# Designing a minibinder against a DUF5606 domain-containing protein

The target is a DUF5606 domain-containing protein from a Bacteroidota bacterium.

Target sequence: MKFSEIVSITGLPGLYRVLNSKSNGVVVTGLEDGKSQFISVRVHAISNLESISMYMKDGETRELKFIFSDMLKMENDTPPADSKASNDELRNYFKKIEPNHDTERVHVSDIKKAIKWYHILKSNNLIKSEEDWKKEEGTAEEEDKKEG

Starting minibinder sequence: QDFEEEYEGVDEEDNSLLGILVREVREAYRSGHPNYDEVLRLFYEYVRLEKAGASEDEIDEVIRRFFDARGNNQ

Backbone model:
Amino acid sequence: MKFSEIVSITGLPGLYRVLNSKSNGVVVTGLEDGKSQFISVRVHAISNLESISMYMKDGETRELKFIFSDMLKMENDTPPADSKASNDELRNYFKKIEPNHDTERVHVSDIKKAIKWYHILKSNNLIKSEEDWKKEEGTAEEEDKKEG
Amino acid sequence: QDFEEEYEGVDEEDNSLLGILVREVREAYRSGHPNYDEVLRLFYEYVRLEKAGASEDEIDEVIRRFFDARGNNQ
């Protein structure tokens, strides 16, 4: 299972692995329940998790996968805030993880979602260090994994 | 069962549409799924439509019905 296969689906909680892509939909499996289903793109927007980024203060963006890497690296010193924590606690947590995030554009709901996704990804061993992600990108054959 | 013999060579990691549906039929059988006969019937309908060169819309519809019968759709 590769991180590039992971998607979020509008209107559905959690994260999904794409097993097979068709023109009008995809067959996915839920990372939490292991159940396969057919998702129509006429009903749902599907977002590749690897393509999702967070706004930074300098007008740049940072890919979420690197933020997940920092969350994992720092977990012993700075454990994730509870998803039901106060807005201030959630904000303080993310300030420690990524001090450069744009606090005006990144909402508390985005922080809650990132924490939830982090736990799902961690329990599936899908989070690599930033160094390991970059080594893979530098050594991978072009586009082989996208043609599945 | 005739299905099991016919498709015993299909890899558990096969993520082609055929491979996915075979795996789902195996799971429905193993678990004693109450709708197994319908799941199996729709699997063979999928195979028939593929061999006949059916349109993508027809293939998508039978796949949707298959997963509805499986009970995994939300």

All structures and effects described here come from computational predictions, not from measurements.

## Round 1: I63L

Ile63, in the binder's fourth helix, rests against the target's Lys22 and Phe38. With leucine in its place, predicted binding is essentially unchanged, and the starting design remains the template. Leucine reaches the same residues, which suggests that either shape of aliphatic side chain can cover this patch.

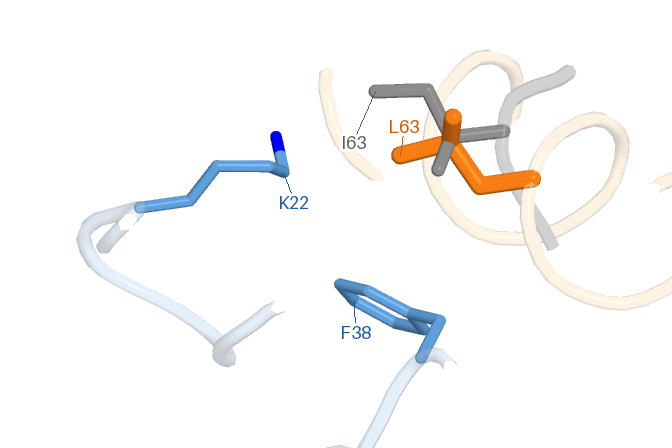
I63L beside target Lys22 and Phe38, with the old side chain in gray, the new one in orange and target residues in blue. Throughout, dashed lines are the polar contacts of just the one model drawn; some don't hold up in repeat predictions, and the text doesn't count them.

## Round 2: F67N

One turn further along that helix, Phe67 lies across the target's strand residues Val27, Ser36, Gln37 and Phe38. Asparagine here is predicted to destabilize the complex severely, so the substitution is dropped. The variant has no reliable binding pose. A small polar amide probably cannot replace the broad nonpolar surface of the ring.

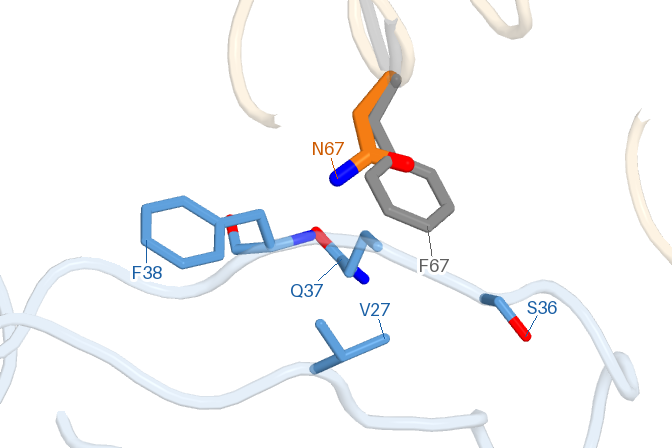
F67N overlaid on the template's pose, with target Val27, Ser36, Gln37 and Phe38.

## Round 3: D60Q

The binder's Asp60, also in helix 4, forms a salt bridge with target Lys22, hydrogen-bonds to Asn24 and touches Phe38. The modelled interaction gets weaker with glutamine, and aspartate stays. The variant cannot be placed on the target with confidence. Glutamine can still make hydrogen bonds, but it is longer and neutral, so losing the charge pairing with Lys22 is a likely cause.

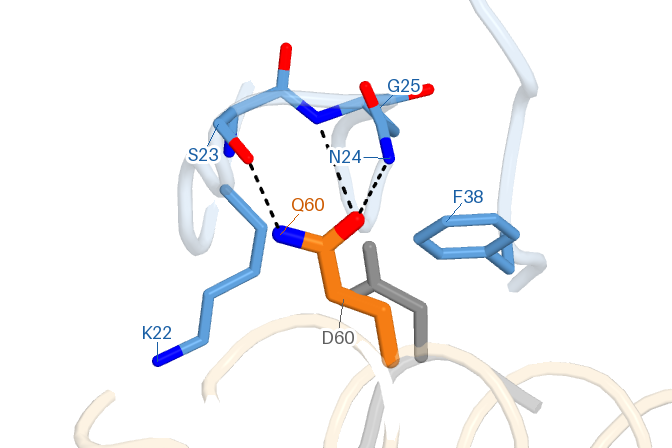
D60Q with target Lys22, Ser23, Asn24, Gly25 and Phe38.

## Round 4: R64Q

Arg64 of helix 4 only grazes the target's Phe38. The glutamine variant is predicted to bind more tightly and becomes the template. Gln64 settles against the Phe38 ring. The substitution also removes a long, positive side chain facing a surface that carries Lys22 and Arg42, which may matter as much as the closer contact.

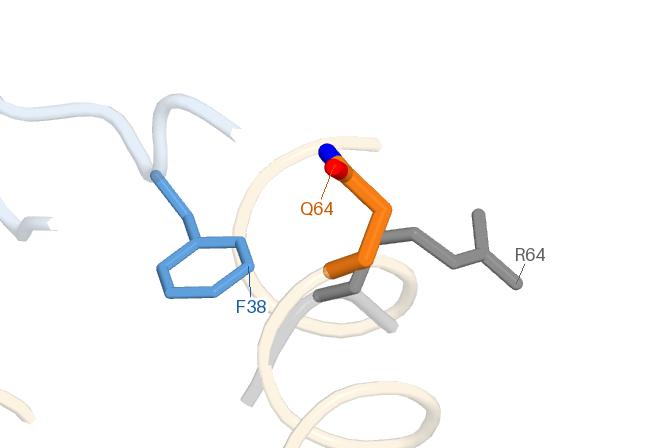
R64Q next to target Phe38.

## Round 5: D2N

Asp2, in the binder's first helix, has no lasting contact with the target. Changing it to asparagine leaves the modelled interaction about where it was, and the template is retained. Asn2 is likewise out of contact, so the charge here seems to matter little.

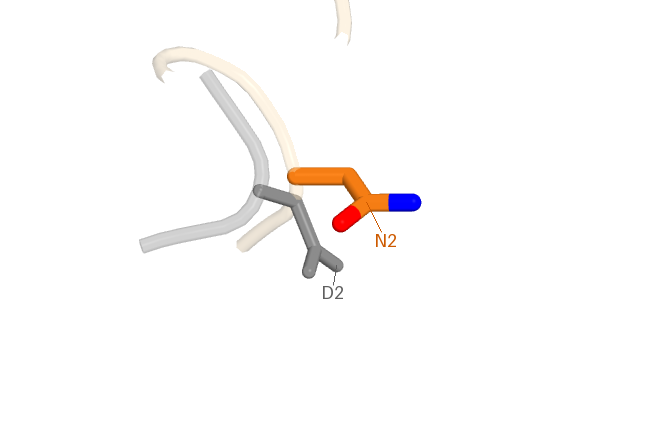
D2N, with no target residue near enough to show.

## Round 6: F67I

This round puts isoleucine in place of the binder's Phe67, the ring covering target Val27 and Ser36 through Phe38. The variant is predicted to bind far more weakly and is discarded. As with asparagine, no dependable pose emerges. Hydrophobicity alone is apparently not enough: a compact, branched side chain probably cannot span the strands as a flat ring does.

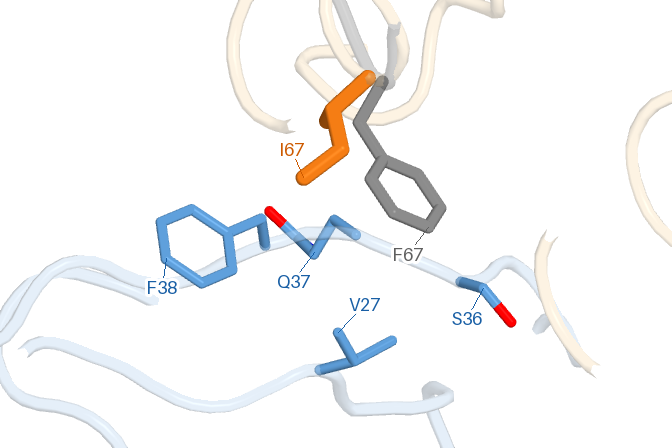
F67I superimposed on the template's pose, with target Val27, Ser36, Gln37 and Phe38.

## Round 7: L17I

Leu17, in the binder's second helix, leans on target Lys22 in the current template. Isoleucine is predicted to stabilize the complex, and it is carried forward alongside Gln64.

Ile17 touches both Asn20 and Lys22. Helix 4 gains contacts too: Glu56 hydrogen-bonds to the backbone of target Ser23, Asp57 hydrogen-bonds to Asn24, and Asp60 packs against Lys22. The different branching may let both helices seat better around this strand and the loop that follows it.

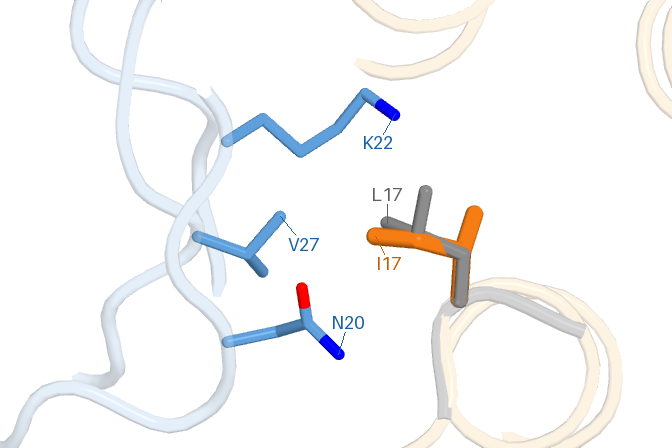
L17I with target Asn20, Lys22 and Val27.

## Round 8: I20T, D60T and N72D

Binder Ile20, in helix 2, sits on target Leu19 and Val27. Asp60 pairs with Lys22, hydrogen-bonds to Asn24 and touches Phe38. Asn72, in the C-terminal tail, lies against Lys35 and hydrogen-bonds to the Ser36 backbone. Together the substitutions make the modelled interaction much weaker, and none is kept.

The prediction yields no trustworthy pose. Threonine brings a hydroxyl into a nonpolar contact at position 20 and removes the charge at 60. Either could be costly, but their effects cannot be separated from each other or from N72D.

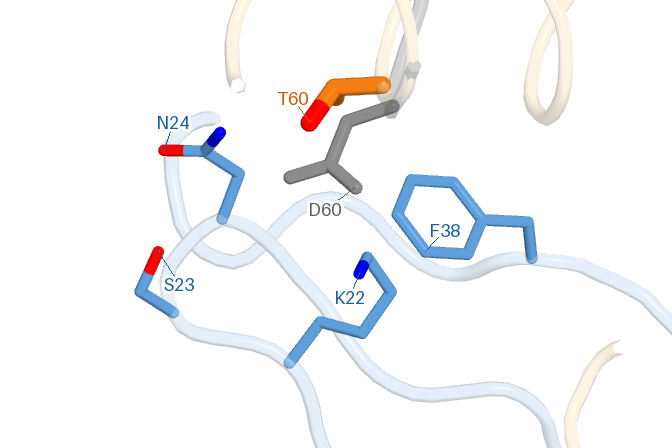
D60T laid over the template's pose, with target Lys22, Ser23, Asn24 and Phe38.

## Round 9: Q64N

The binder's Gln64 rests on target Phe38, and asparagine shortens it by one methylene. Predicted binding stays about level, so the template keeps glutamine.

Asn64 hardly reaches Phe38. Elsewhere, binder Glu56 trades its hydrogen bonds to Ser23 for a salt bridge with Lys22, Asp57 lets go of Asn24, and Gln74 touches target Leu12. Since both amides do about equally well, the gain in round 4 may owe more to removing arginine than to packing on Phe38.

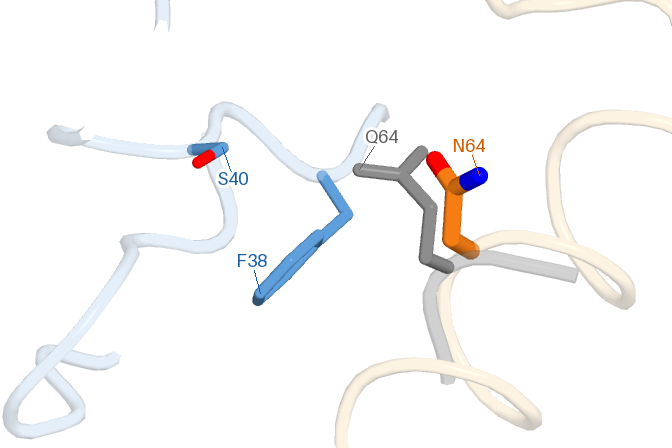
Q64N with target Phe38 and Ser40.

## Round 10: F67P

Proline now replaces the binder's Phe67, which contacts target Val27, Ser36, Gln37 and Phe38. A large destabilization of the complex is predicted, and phenylalanine stays. Again there is no credible pose. Like asparagine and isoleucine, proline lacks the broad ring, and with no backbone NH it may also distort helix 4.

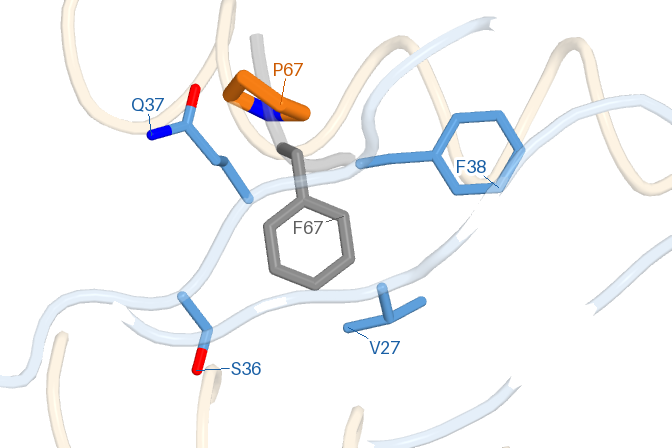
F67P placed on the template's pose, with target Val27, Ser36, Gln37 and Phe38.

## Round 11: R30A, D60G and N72E

Binder Arg30, in helix 2, makes no persistent target contact. Asp60 engages Lys22, Asn24 and Phe38, while Asn72 meets Lys35 and the Ser36 backbone. This combination is predicted to bind much more weakly, leaving the template as it is.

Gly60 only brushes Asn24 and Phe38, and neither Ala30 nor Glu72 holds a contact. Binder Glu56 leaves Ser23 for a salt bridge with Lys22 and a backbone hydrogen bond to Asn24, and binder Asn15 comes off Leu19. Given round 3, the loss of Asp60 is the leading suspect, although this round does not isolate it.

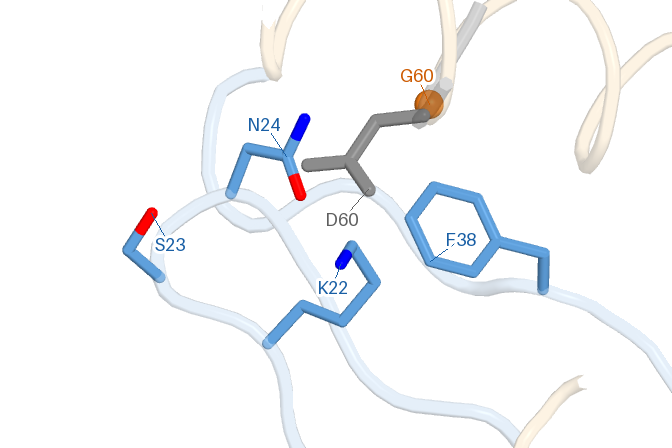
D60G with target Lys22, Ser23, Asn24 and Phe38.

## Round 12: D60K

This substitution reverses the charge of binder Asp60, the partner of target Lys22 and a neighbour of Asn24 and Phe38. The modelled interaction gets far weaker, and the lysine is not adopted. No convincing pose is found. A positive side chain would forfeit the salt bridge and probably repel Lys22 and nearby Arg42, consistent with a heavier penalty than for neutral glutamine.

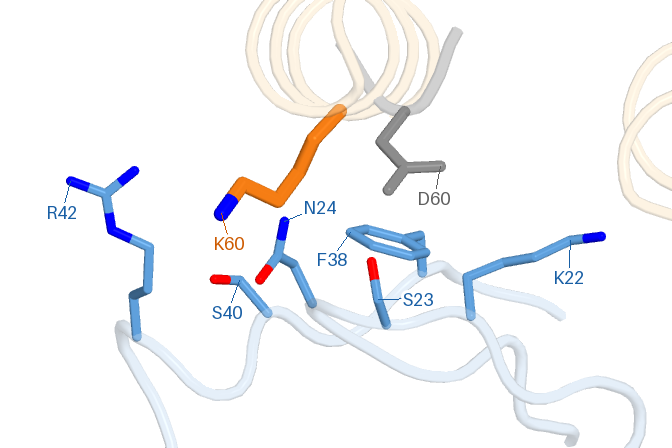
D60K with target Lys22, Ser23, Asn24, Phe38, Ser40 and Arg42.

## Round 13: E58A, I63L and N72E

Binder Glu58, in helix 4, has no regular contact with the target. Ile63 lies on Lys22 and Phe38, and Asn72 touches Lys35 and hydrogen-bonds to the Ser36 backbone. The set is predicted to stabilize the complex, and all three substitutions enter the template.

Leu63 keeps the contacts of isoleucine, while Ala58 and Glu72 make no stable ones. The gains appear elsewhere in the binder: Gln64 hydrogen-bonds to the Phe38 backbone, Gln74 forms a backbone hydrogen bond with Lys35, and Glu56 bridges to Lys22. Glu56 gives up Ser23, and Asn15 no longer packs on Leu19. A small resettling of helix 4 and the tail may be responsible. I63L was neutral alone in an earlier template, and no single substitution can be credited.

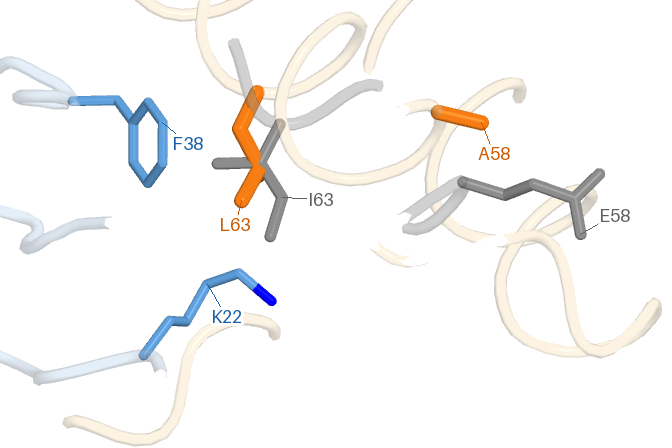
I63L and E58A, with target Lys22 and Phe38.

## Round 14: E61D

Glu61 follows Asp60 in the binder's fourth helix but does not steadily touch the target. Aspartate makes no appreciable difference to predicted binding, and the template stands. Asp61 keeps the charge and also stays out of contact, which probably explains the tolerance.

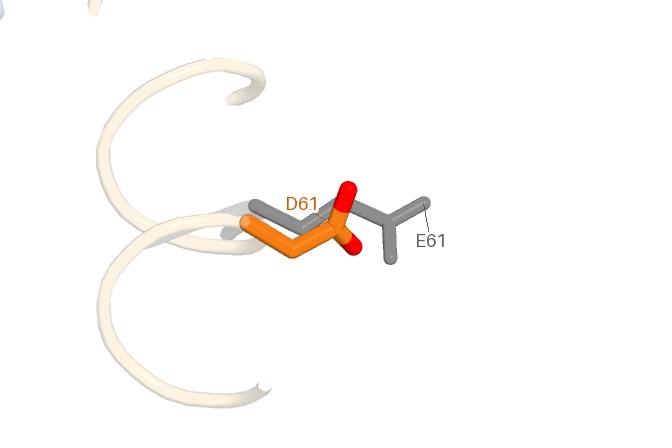
E61D, with no target residue within drawing range.

## Round 15: S16T, E27L and G71A

Binder Ser16, in the loop before helix 2, skims target Asn20. Glu27, in helix 2, holds no contact, and Gly71, at the end of helix 4, lightly touches Lys35. The modelled interaction weakens with these substitutions, so they are set aside.

Thr16 still only skims Asn20, and Leu27 and Ala71 make no sustained contact. Binder Gln64 loses its hydrogen bond to the Phe38 backbone. That loss may contribute, but the contacts do not reveal which substitution causes it.

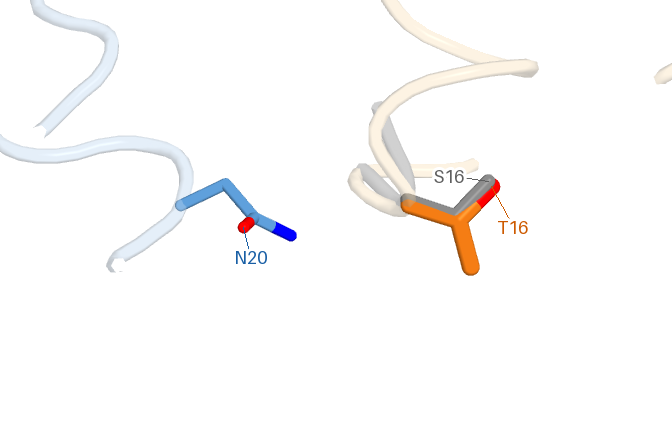
S16T beside target Asn20.

## Round 16: D57E, D60G and L63K

All three positions lie in the binder's fourth helix. Asp57 forms a salt bridge with target Arg42, Asp60 forms one with Lys22 and touches Phe38, and Leu63 covers Lys22 and Phe38. The variant is predicted to destabilize the complex greatly and is not carried forward.

Its placement on the target is too uncertain to read contacts from. Removing Asp60 while adding a lysine beside Lys22 plausibly turns attraction into repulsion, though the share of each substitution, D57E included, is unknown.

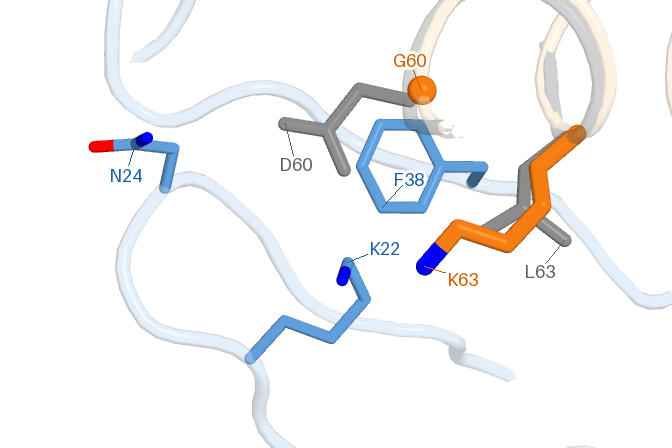
L63K and D60G overlaid on the template's pose, with target Lys22, Asn24 and Phe38.

## What this target wants from a binder

The best design is the template from round 13, carrying L17I, E58A, I63L, R64Q and N72E. It has a confidently modelled interface and is predicted to bind far more tightly than the starting design.

Final sequence: QDFEEEYEGVDEEDNSILGILVREVREAYRSGHPNYDEVLRLFYEYVRLEKAGASEDAIDEVLQRFFDARGENQ

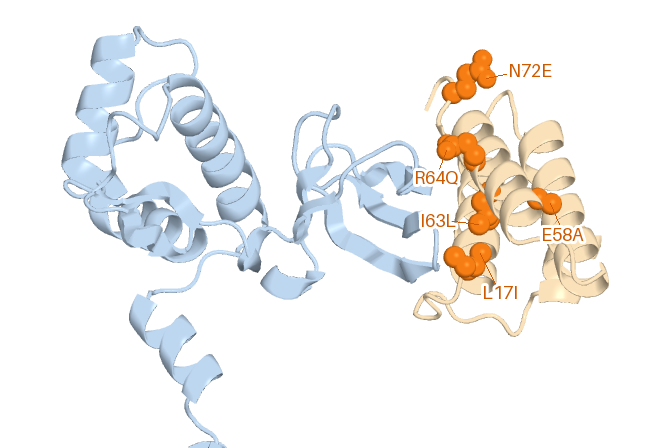
The final complex, with the target in pale blue, the binder in pale orange and side chains that differ from the start as orange spheres.

The predictions favor a binder that covers the target's exposed strands with nonpolar side chains and meets the neighbouring positive charges with acids. The clearest preferences are in helix 4: phenylalanine at binder position 67, lying across Val27 and Ser36 through Phe38, and aspartate at 60, paired with Lys22. Binder Glu56 and Asp57 extend the acidic patch toward Lys22 and Arg42, though neither was varied alone.

Around these anchors, the models favor leucine or isoleucine at 63 and a neutral amide at 64, both beside target Phe38. In helix 2, isoleucine is preferred to leucine at 17, against Asn20 and Lys22, while Ile20 covers Leu19 and Val27. Hydrogen bonds from binder Asn15 to Asn20, Glu24 to Ser36 and Gln74 to Lys35 line the edges, but their importance is untested.

The predictions argue against smaller, nonaromatic residues at 67, against neutralizing or reversing the charge at 60, and against positive side chains on the helix face that meets Lys22 and Phe38. Conservative substitutions away from the interface, as at positions 2 and 61, offer little predicted gain.